Researcher: The target is the ubiquinone biosynthesis accessory factor UbiT from Alteromonadaceae: MLTRLKRSLVKEMPRVLSLPAKYCPFSLQSLVIEKALAVSFAEAIEDGDLDFLEQRHLKLTVSDLNASWYITFSQQKLQVQAKADTVDVSFSGELNDFVLMMGRQEDPDTLFFQRRLKIEGDTELGLELKNLLDNLDIDDLPNWVKAALTQSAELVAQYQPA

The starting nanobody, numbered sequentially, is: QVKLQESGGGLVQPGGSLRLSCASSVPLSSFDAVGWYRQAPGKQRELVAGIKSDGITFYADSVKGRFTISRDDAKNTVFLQMNSLTTEDTAVYYCNAARLKNWFITDYWGQGTQVTVSS

In silico complex, binder last:
Amino acid sequence: MLTRLKRSLVKEMPRVLSLPAKYCPFSLQSLVIEKALAVSFAEAIEDGDLDFLEQRHLKLTVSDLNASWYITFSQQKLQVQAKADTVDVSFSGELNDFVLMMGRQEDPDTLFFQRRLKIEGDTELGLELKNLLDNLDIDDLPNWVKAALTQSAELVAQYQPA
Amino acid sequence: QVKLQESGGGLVQPGGSLRLSCASSVPLSSFDAVGWYRQAPGKQRELVAGIKSDGITFYADSVKGRFTISRDDAKNTVFLQMNSLTTEDTAVYYCNAARLKNWFITDYWGQGTQVTVSS
Repeated sequence: MLTRLKRSLVKEMPRVLSLPAKYCPFSLQSLVIEKALAVSFAEAIEDGDLDFLEQRHLKLTVSDLNASWYITFSQQKLQVQAKADTVDVSFSGELNDFVLMMGRQEDPDTLFFQRRLKIEGDTELGLELKNLLDNLDIDDLPNWVKAALTQSAELVAQYQPA
Repeated sequence: QVKLQESGGGLVQPGGSLRLSCASSVPLSSFDAVGWYRQAPGKQRELVAGIKSDGITFYADSVKGRFTISRDDAKNTVFLQMNSLTTEDTAVYYCNAARLKNWFITDYWGQGTQVTVSS
């Protein structure tokens, strides 16, 4: 009984979460996301590891939330936009698959082979993005971000549908 | 260069079994994953099963428990054992091999073999 409830929750949670995102103004979404990015990548920004995004746009799509964000780097910060004239690299997938990857519960290569995650566009920019994410030290993230990520990833890994 | 050749397709009655084979012109170890896709008339090509170089397998939900993927590196051949076939399994089956570099996938495809499940 409890196991089936947890499995159903993991399966249905992305649809439930898409409702608040639909009704939340983009300006509030971008503010929250930009703050989280600034905190999470503070060292990488200071080290110049995000300069590859200057005047470029990464499109991040969470397909089951029906949400996309355009991310660029300007004025020493990651900026989140609702639209962009160009997309230099596109990273897409469903919420739970991003959570599995970022929480280190699944090998990203496996997710890409299964076509659960997809990256398209400029391969050199894609390499820079991969190196950035591979070098991200989860232990350096704020405690609330780290706790949320690790708990979500463990729940998804244990109870996701087969 | 890389050539993938499917065999083993054909006509089978519902409840029957078929075994598909895919021969590779290069060692299977040169790929990061190999597998099978299928495309029914009027539908998009979909993943059926795959096997990574480390032996980890994955399956579409619609075939779990009925289909089994395996590989024989000595023969450079990938197999798909298909049991308990239904008319919904009727499709052209394509062998796929993939190389992964920095999360970008390069795909190689076979010509396809027809599988028809009909009374």

Modeller: All structures and outcomes here are predicted, not measured.

Researcher: In CDR3, Trp103 contacts the target's Phe91, Pro108, Phe112, Lys130 and Leu133, while Phe104 lies along its Ile119, Glu120, Gly121, Thr123 and Gly126. What do W103F and F104N do?

Modeller: The pair is computed to be unfavorable, with no reliable placement on the target. Both side chains shrink and one turns polar, probably sacrificing buried surface, though their effects can't be separated.

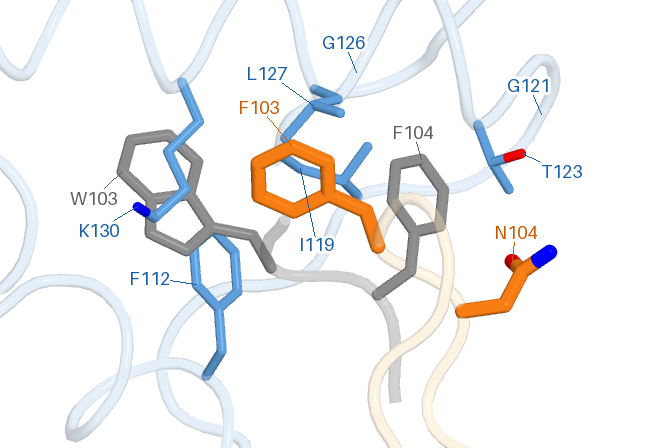
W103F and F104N near target Phe112, Ile119 and Lys130, with old side chains gray, new ones orange and target residues blue. Here and below, any dashes link polar atoms that lie close in one sampled model; the text follows the consensus of the predictions, so the two can differ.

Researcher: CDR2's Phe58 touches the target's Phe113 and Gln114, and CDR3's Ile105 its Phe112, Phe113 and Arg115. How about F58H with I105Q?

Modeller: That variant is computed to be strongly unfavorable, and its position is uncertain. Adding polar groups beside the target's phenylalanines may be costly at either site.

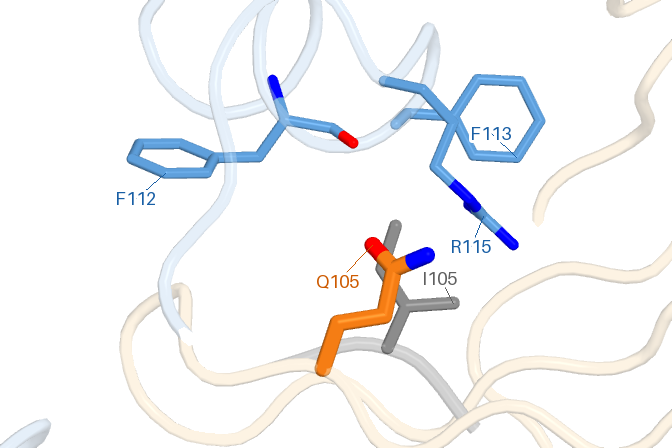
I105Q with target Phe112, Phe113 and Arg115.

Researcher: And F58K alone, replacing that ring beside the target's Phe113 and Gln114?

Modeller: By itself it is computed to be highly unfavorable, leaving no dependable pose. A flexible, charged lysine presumably cannot stand in for a flat, nonpolar ring here.

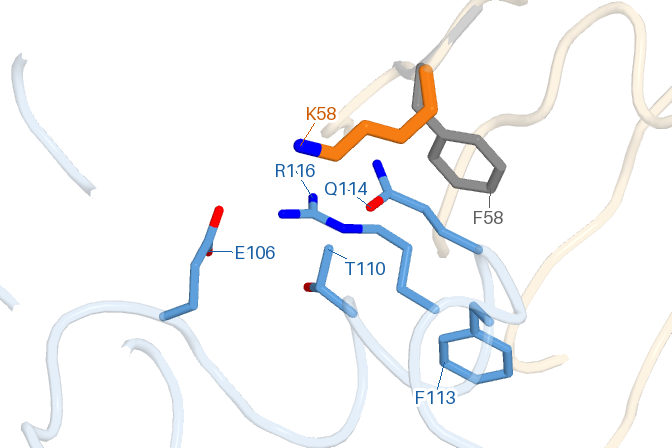
F58K, overlaid on the earlier pose, near target Phe113 and Gln114.

Researcher: CDR3's Ala98 also touches the target's Phe113. What about F58N with A98K?

Modeller: Again the variant is computed to be very unfavorable, with no clear docking. Ring loss at 58 might suffice, but a charge beside the target's Phe113 could contribute.

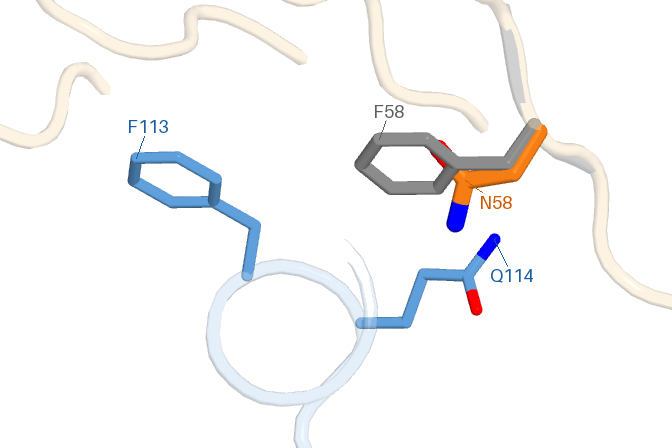
F58N, overlaid on the earlier pose, with target Phe113 and Gln114.

Researcher: What if A98L alone enlarges that alanine against the target's Phe113?

Modeller: It is computed to be about neutral and isn't kept. Leu98 touches the target's Phe113 while the binder's Ile105 loses that contact, suggesting an even trade.

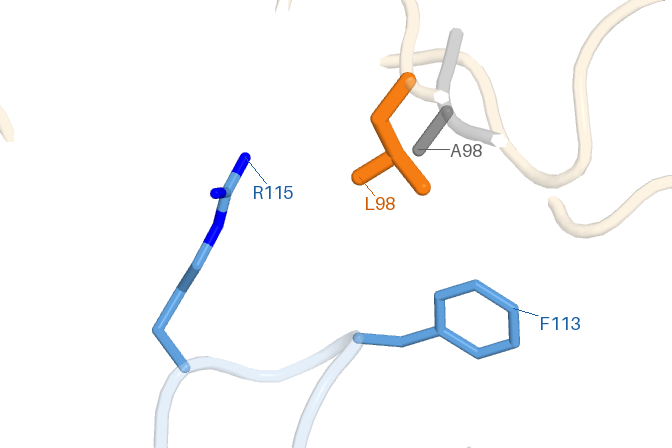
A98L with target Phe113 and Arg115.

Researcher: CDR1's Ala33 and CDR2's Lys52 both meet the target's Phe113, and the lysine also forms a salt bridge to its Asp107 and a hydrogen bond to its Thr110. What comes of A33V with K52I?

Modeller: Together they are computed to be favorable, giving the best design so far. Ile52 keeps the Phe113 contact without the polar bonds, and Val33 grazes the target's Phe113 and Arg115. The binder's Asn96 gains a hydrogen bond to Arg115, while its Ala98 leaves Phe113 and its Ile105 leaves Phe112 and Phe113. Nonpolar surroundings may suit Phe113 better, but neither replacement can be credited alone.

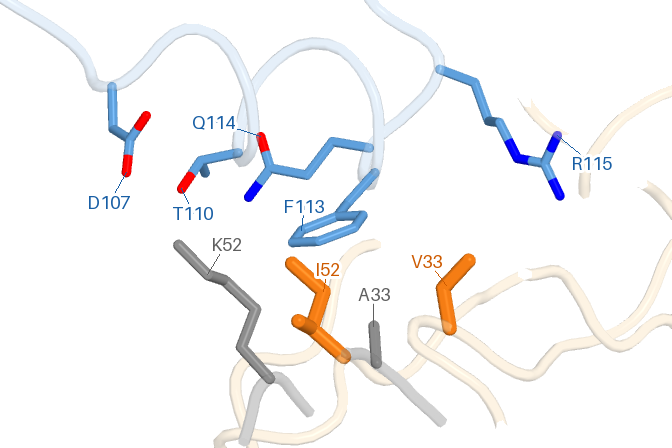
K52I and A33V near target Asp107, Thr110, Phe113 and Arg115.

Researcher: CDR3's Asn96 now has that bond, and Trp103 adds one to the target's Asp109. How do N96W and W103S fare?

Modeller: They are computed to be sharply unfavorable, and the complex becomes uncertain. Tryptophan may crowd the target's Arg115, while serine would leave the space between its helices largely empty.

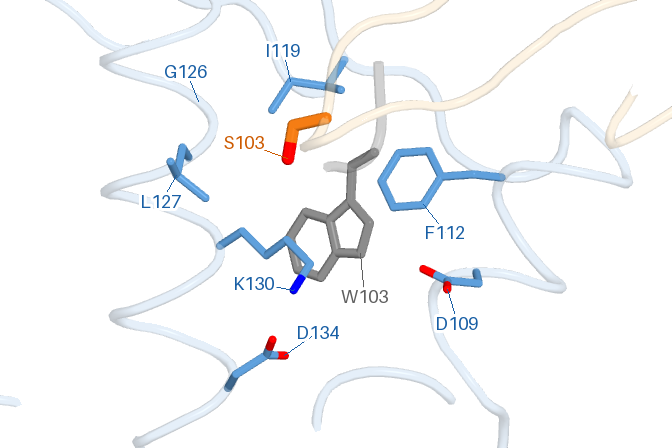
W103S, overlaid on the earlier pose, near target Asp109, Phe112 and Lys130.

Researcher: Ala98 only brushes the target's Arg115, while Phe104 covers its Ile119 through Thr123, plus Gly126. What about A98V with F104N?

Modeller: This combination is computed to be strongly unfavorable, without a trustworthy pose. Target glycines leave room for a ring to lie near the backbone, which asparagine probably covers poorly, though the valine may matter too.

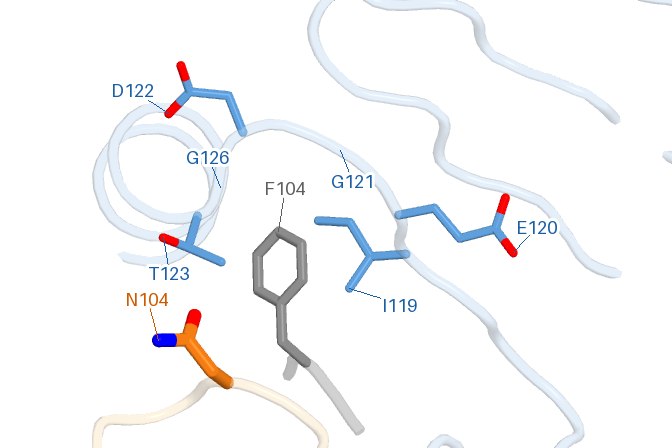
F104N, overlaid on the earlier pose, with target Ile119 through Thr123 and Gly126.

Researcher: Suppose F104R replaces that ring, and I105T the isoleucine against the target's Arg115?

Modeller: The result is computed to be very unfavorable, with no settled placement. Despite the target's nearby Glu120 and Asp122, these sites seem to prefer nonpolar cover, although either replacement could be responsible.

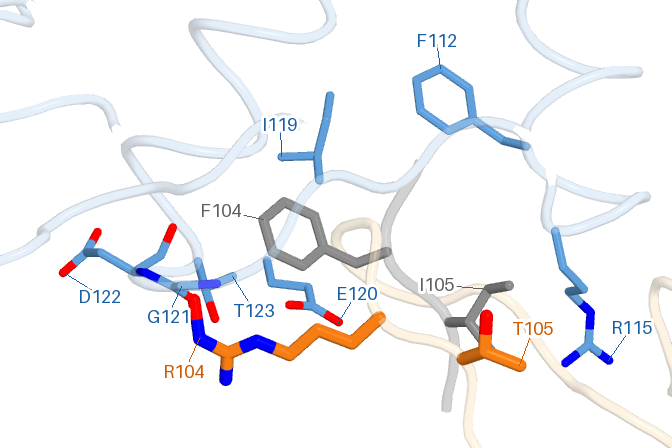
F104R and I105T near target Arg115, Glu120 and Asp122.

Researcher: Ile52 rests on the target's Phe113, and Ala98 still skims its Arg115. What happens with I52L and A98L?

Modeller: Though chemically mild, they are computed to be highly unfavorable, and no convincing pose emerges. Leucine's different branching may fit poorly at 52, or Leu98, tolerated earlier, may now crowd its changed neighbors.

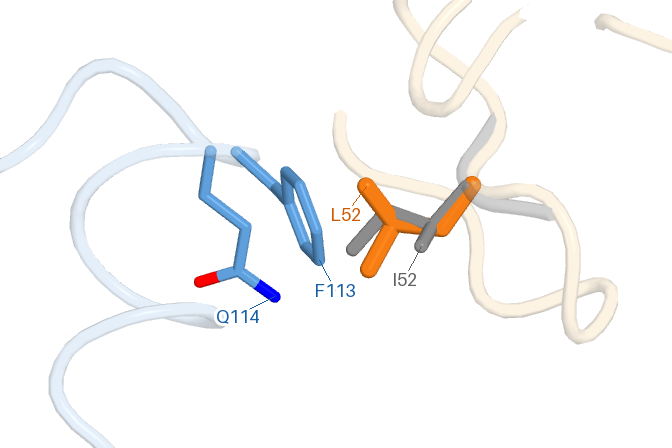
I52L, overlaid on the earlier pose, with target Phe113 and Gln114.

Researcher: Trp103 still contacts the target's Phe91, Pro108, Phe112, Lys130 and Leu133, and bonds to its Asp109. What does W103Y do?

Modeller: It is computed to be unfavorable. Tyr103 hydrogen-bonds to the target's Asp134 and reaches Ile119, but loses Phe91, Leu133 and the Asp109 bond. The binder's Asn102 picks up the target's Lys130. Here the gains apparently don't repay the losses.

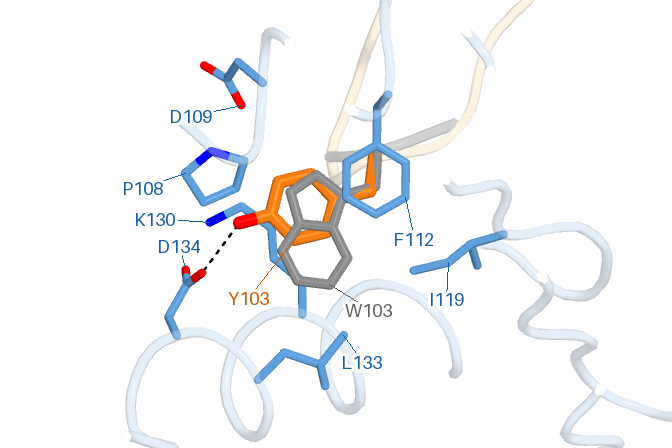
W103Y near target Asp109, Phe112, Leu133 and Asp134.

Researcher: CDR3's Leu100 touches the target's Asp109 and Phe113, and Phe104 still covers the stretch around its Gly121. How about L100I with F104P?

Modeller: That pairing is computed to be severely unfavorable, with no credible docking. Proline removes the aromatic ring and constrains the backbone, possibly distorting CDR3; isoleucine's share is unknown.

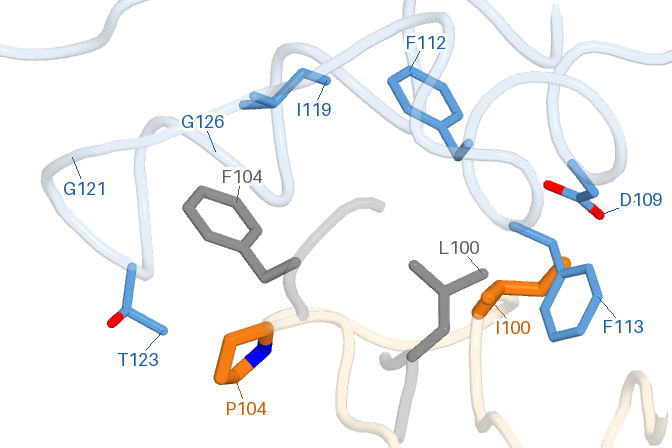
F104P and L100I near target Asp109, Phe113 and Gly121.

Researcher: Ile105 leans on the target's Arg115. What about I105L?

Modeller: This replacement is computed to be favorable and joins the best design so far. Leu105 keeps the Arg115 contact, and the binder's Trp103 loses its bond to the target's Asp109. The contacts don't explain the gain.

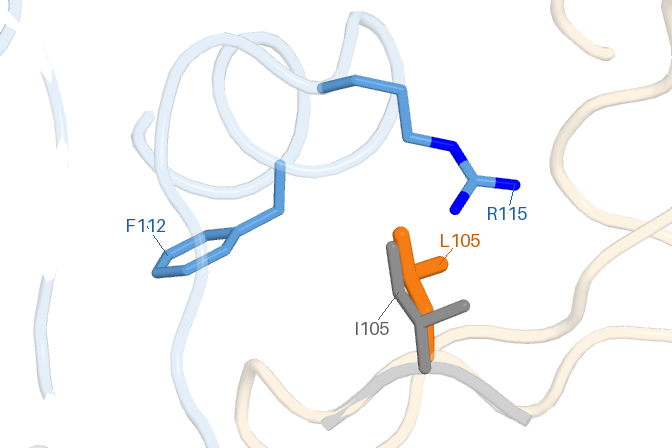
I105L with target Phe112 and Arg115.

Researcher: CDR2's Ile56 lightly touches the target's Gln114, and Trp103 retains its other contacts. How do I56K and W103Y fare?

Modeller: They are computed to be strongly unfavorable. Lys56 finds no stable partner, and Tyr103 again bonds to the target's Asp134 while losing Phe91 and Leu133. The drop exceeds tyrosine's earlier one, so lysine may add a cost, though position 105 also differs.

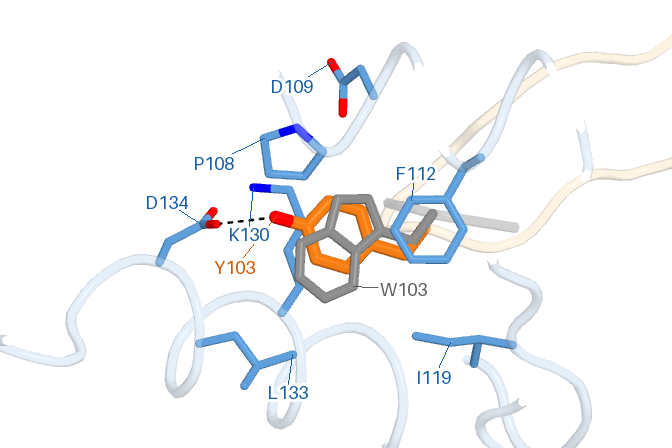
W103Y near target Phe112, Ile119 and Asp134.

Researcher: CDR1's Val34 has no lasting target contact, and Trp103 still spans the target's Phe112 and Leu133. What about V34A with W103Y?

Modeller: This variant is computed to be favorable and becomes the best design so far. Tyr103 loses the target's Phe91 and bonds to Asp134, but now keeps Leu133. The binder's Asn102 gains the target's Gly126 and Lys130, and Phe104 regains its Asp122. Ala34 stays off the target, yet may let CDR3 settle differently; no variant isolates it.

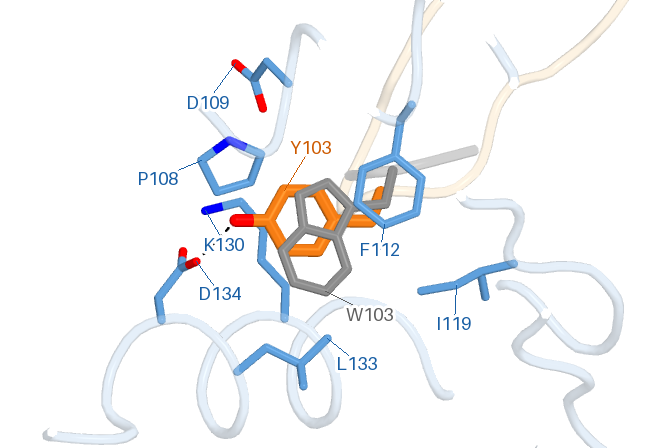
W103Y near target Lys130, Leu133 and Asp134.

Researcher: Phe58 now touches only the target's Gln114, and CDR3's Asn102 meets its Gly126, Leu127 and Lys130. What do F58W and N102L do?

Modeller: They are computed to be very unfavorable, with the placement in doubt. Tryptophan may be too bulky, or leucine may suit Lys130's surroundings less than asparagine does.

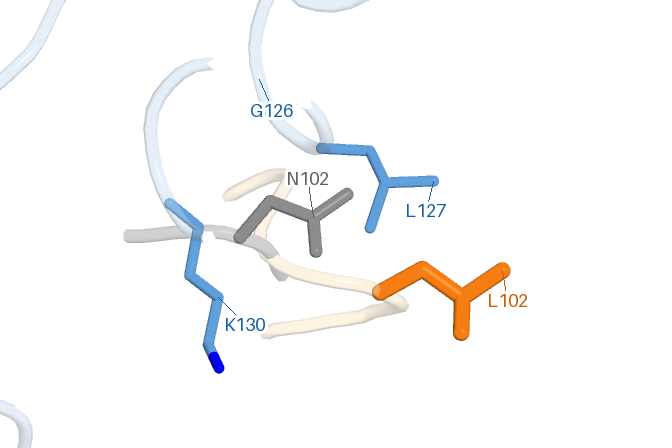
N102L, overlaid on the earlier pose, with target Gly126, Leu127 and Lys130.

Researcher: Which design is best overall?

Modeller: The one carrying A33V, V34A, K52I, W103Y and I105L, computed to be far more favorable than the start, with a confidently predicted interface: QVKLQESGGGLVQPGGSLRLSCASSVPLSSFDVAGWYRQAPGKQRELVAGIISDGITFYADSVKGRFTISRDDAKNTVFLQMNSLTTEDTAVYYCNAARLKNYFLTDYWGQGTQVTVSS

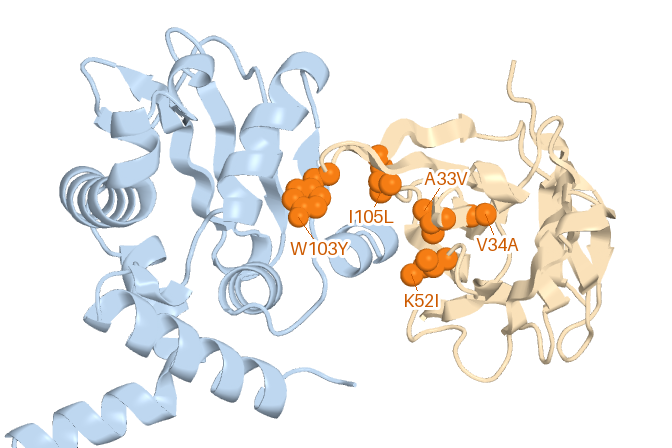
The final complex, target pale blue and binder pale orange, with changed side chains as orange spheres.

Researcher: What does this target want from a binder?

Modeller: The predictions favor mostly nonpolar cover for the target's Phe113, from the binder's Val33, Ile52 and Leu100, alongside Asp32, with Phe58 on neighboring Gln114. The target's Arg115 takes hydrogen bonds from the binder's framework Tyr37 and CDR3 Asn96, a salt bridge from its Asp107, and contact from Leu105, preferred over isoleucine.

They also favor aromatic side chains in CDR3: Phe104 along the target's Gly121 loop, and tryptophan or tyrosine at 103 between its Phe112 and Lys130. Tyrosine reaches the target's Asp134 but comes out ahead only alongside Ala34 and Leu105. The predictions disfavor lysine at 58 and, with less certainty because those replacements came in pairs, small or polar residues in place of the rings at 58, 103 and 104, polar ones at 105, and proline at 104.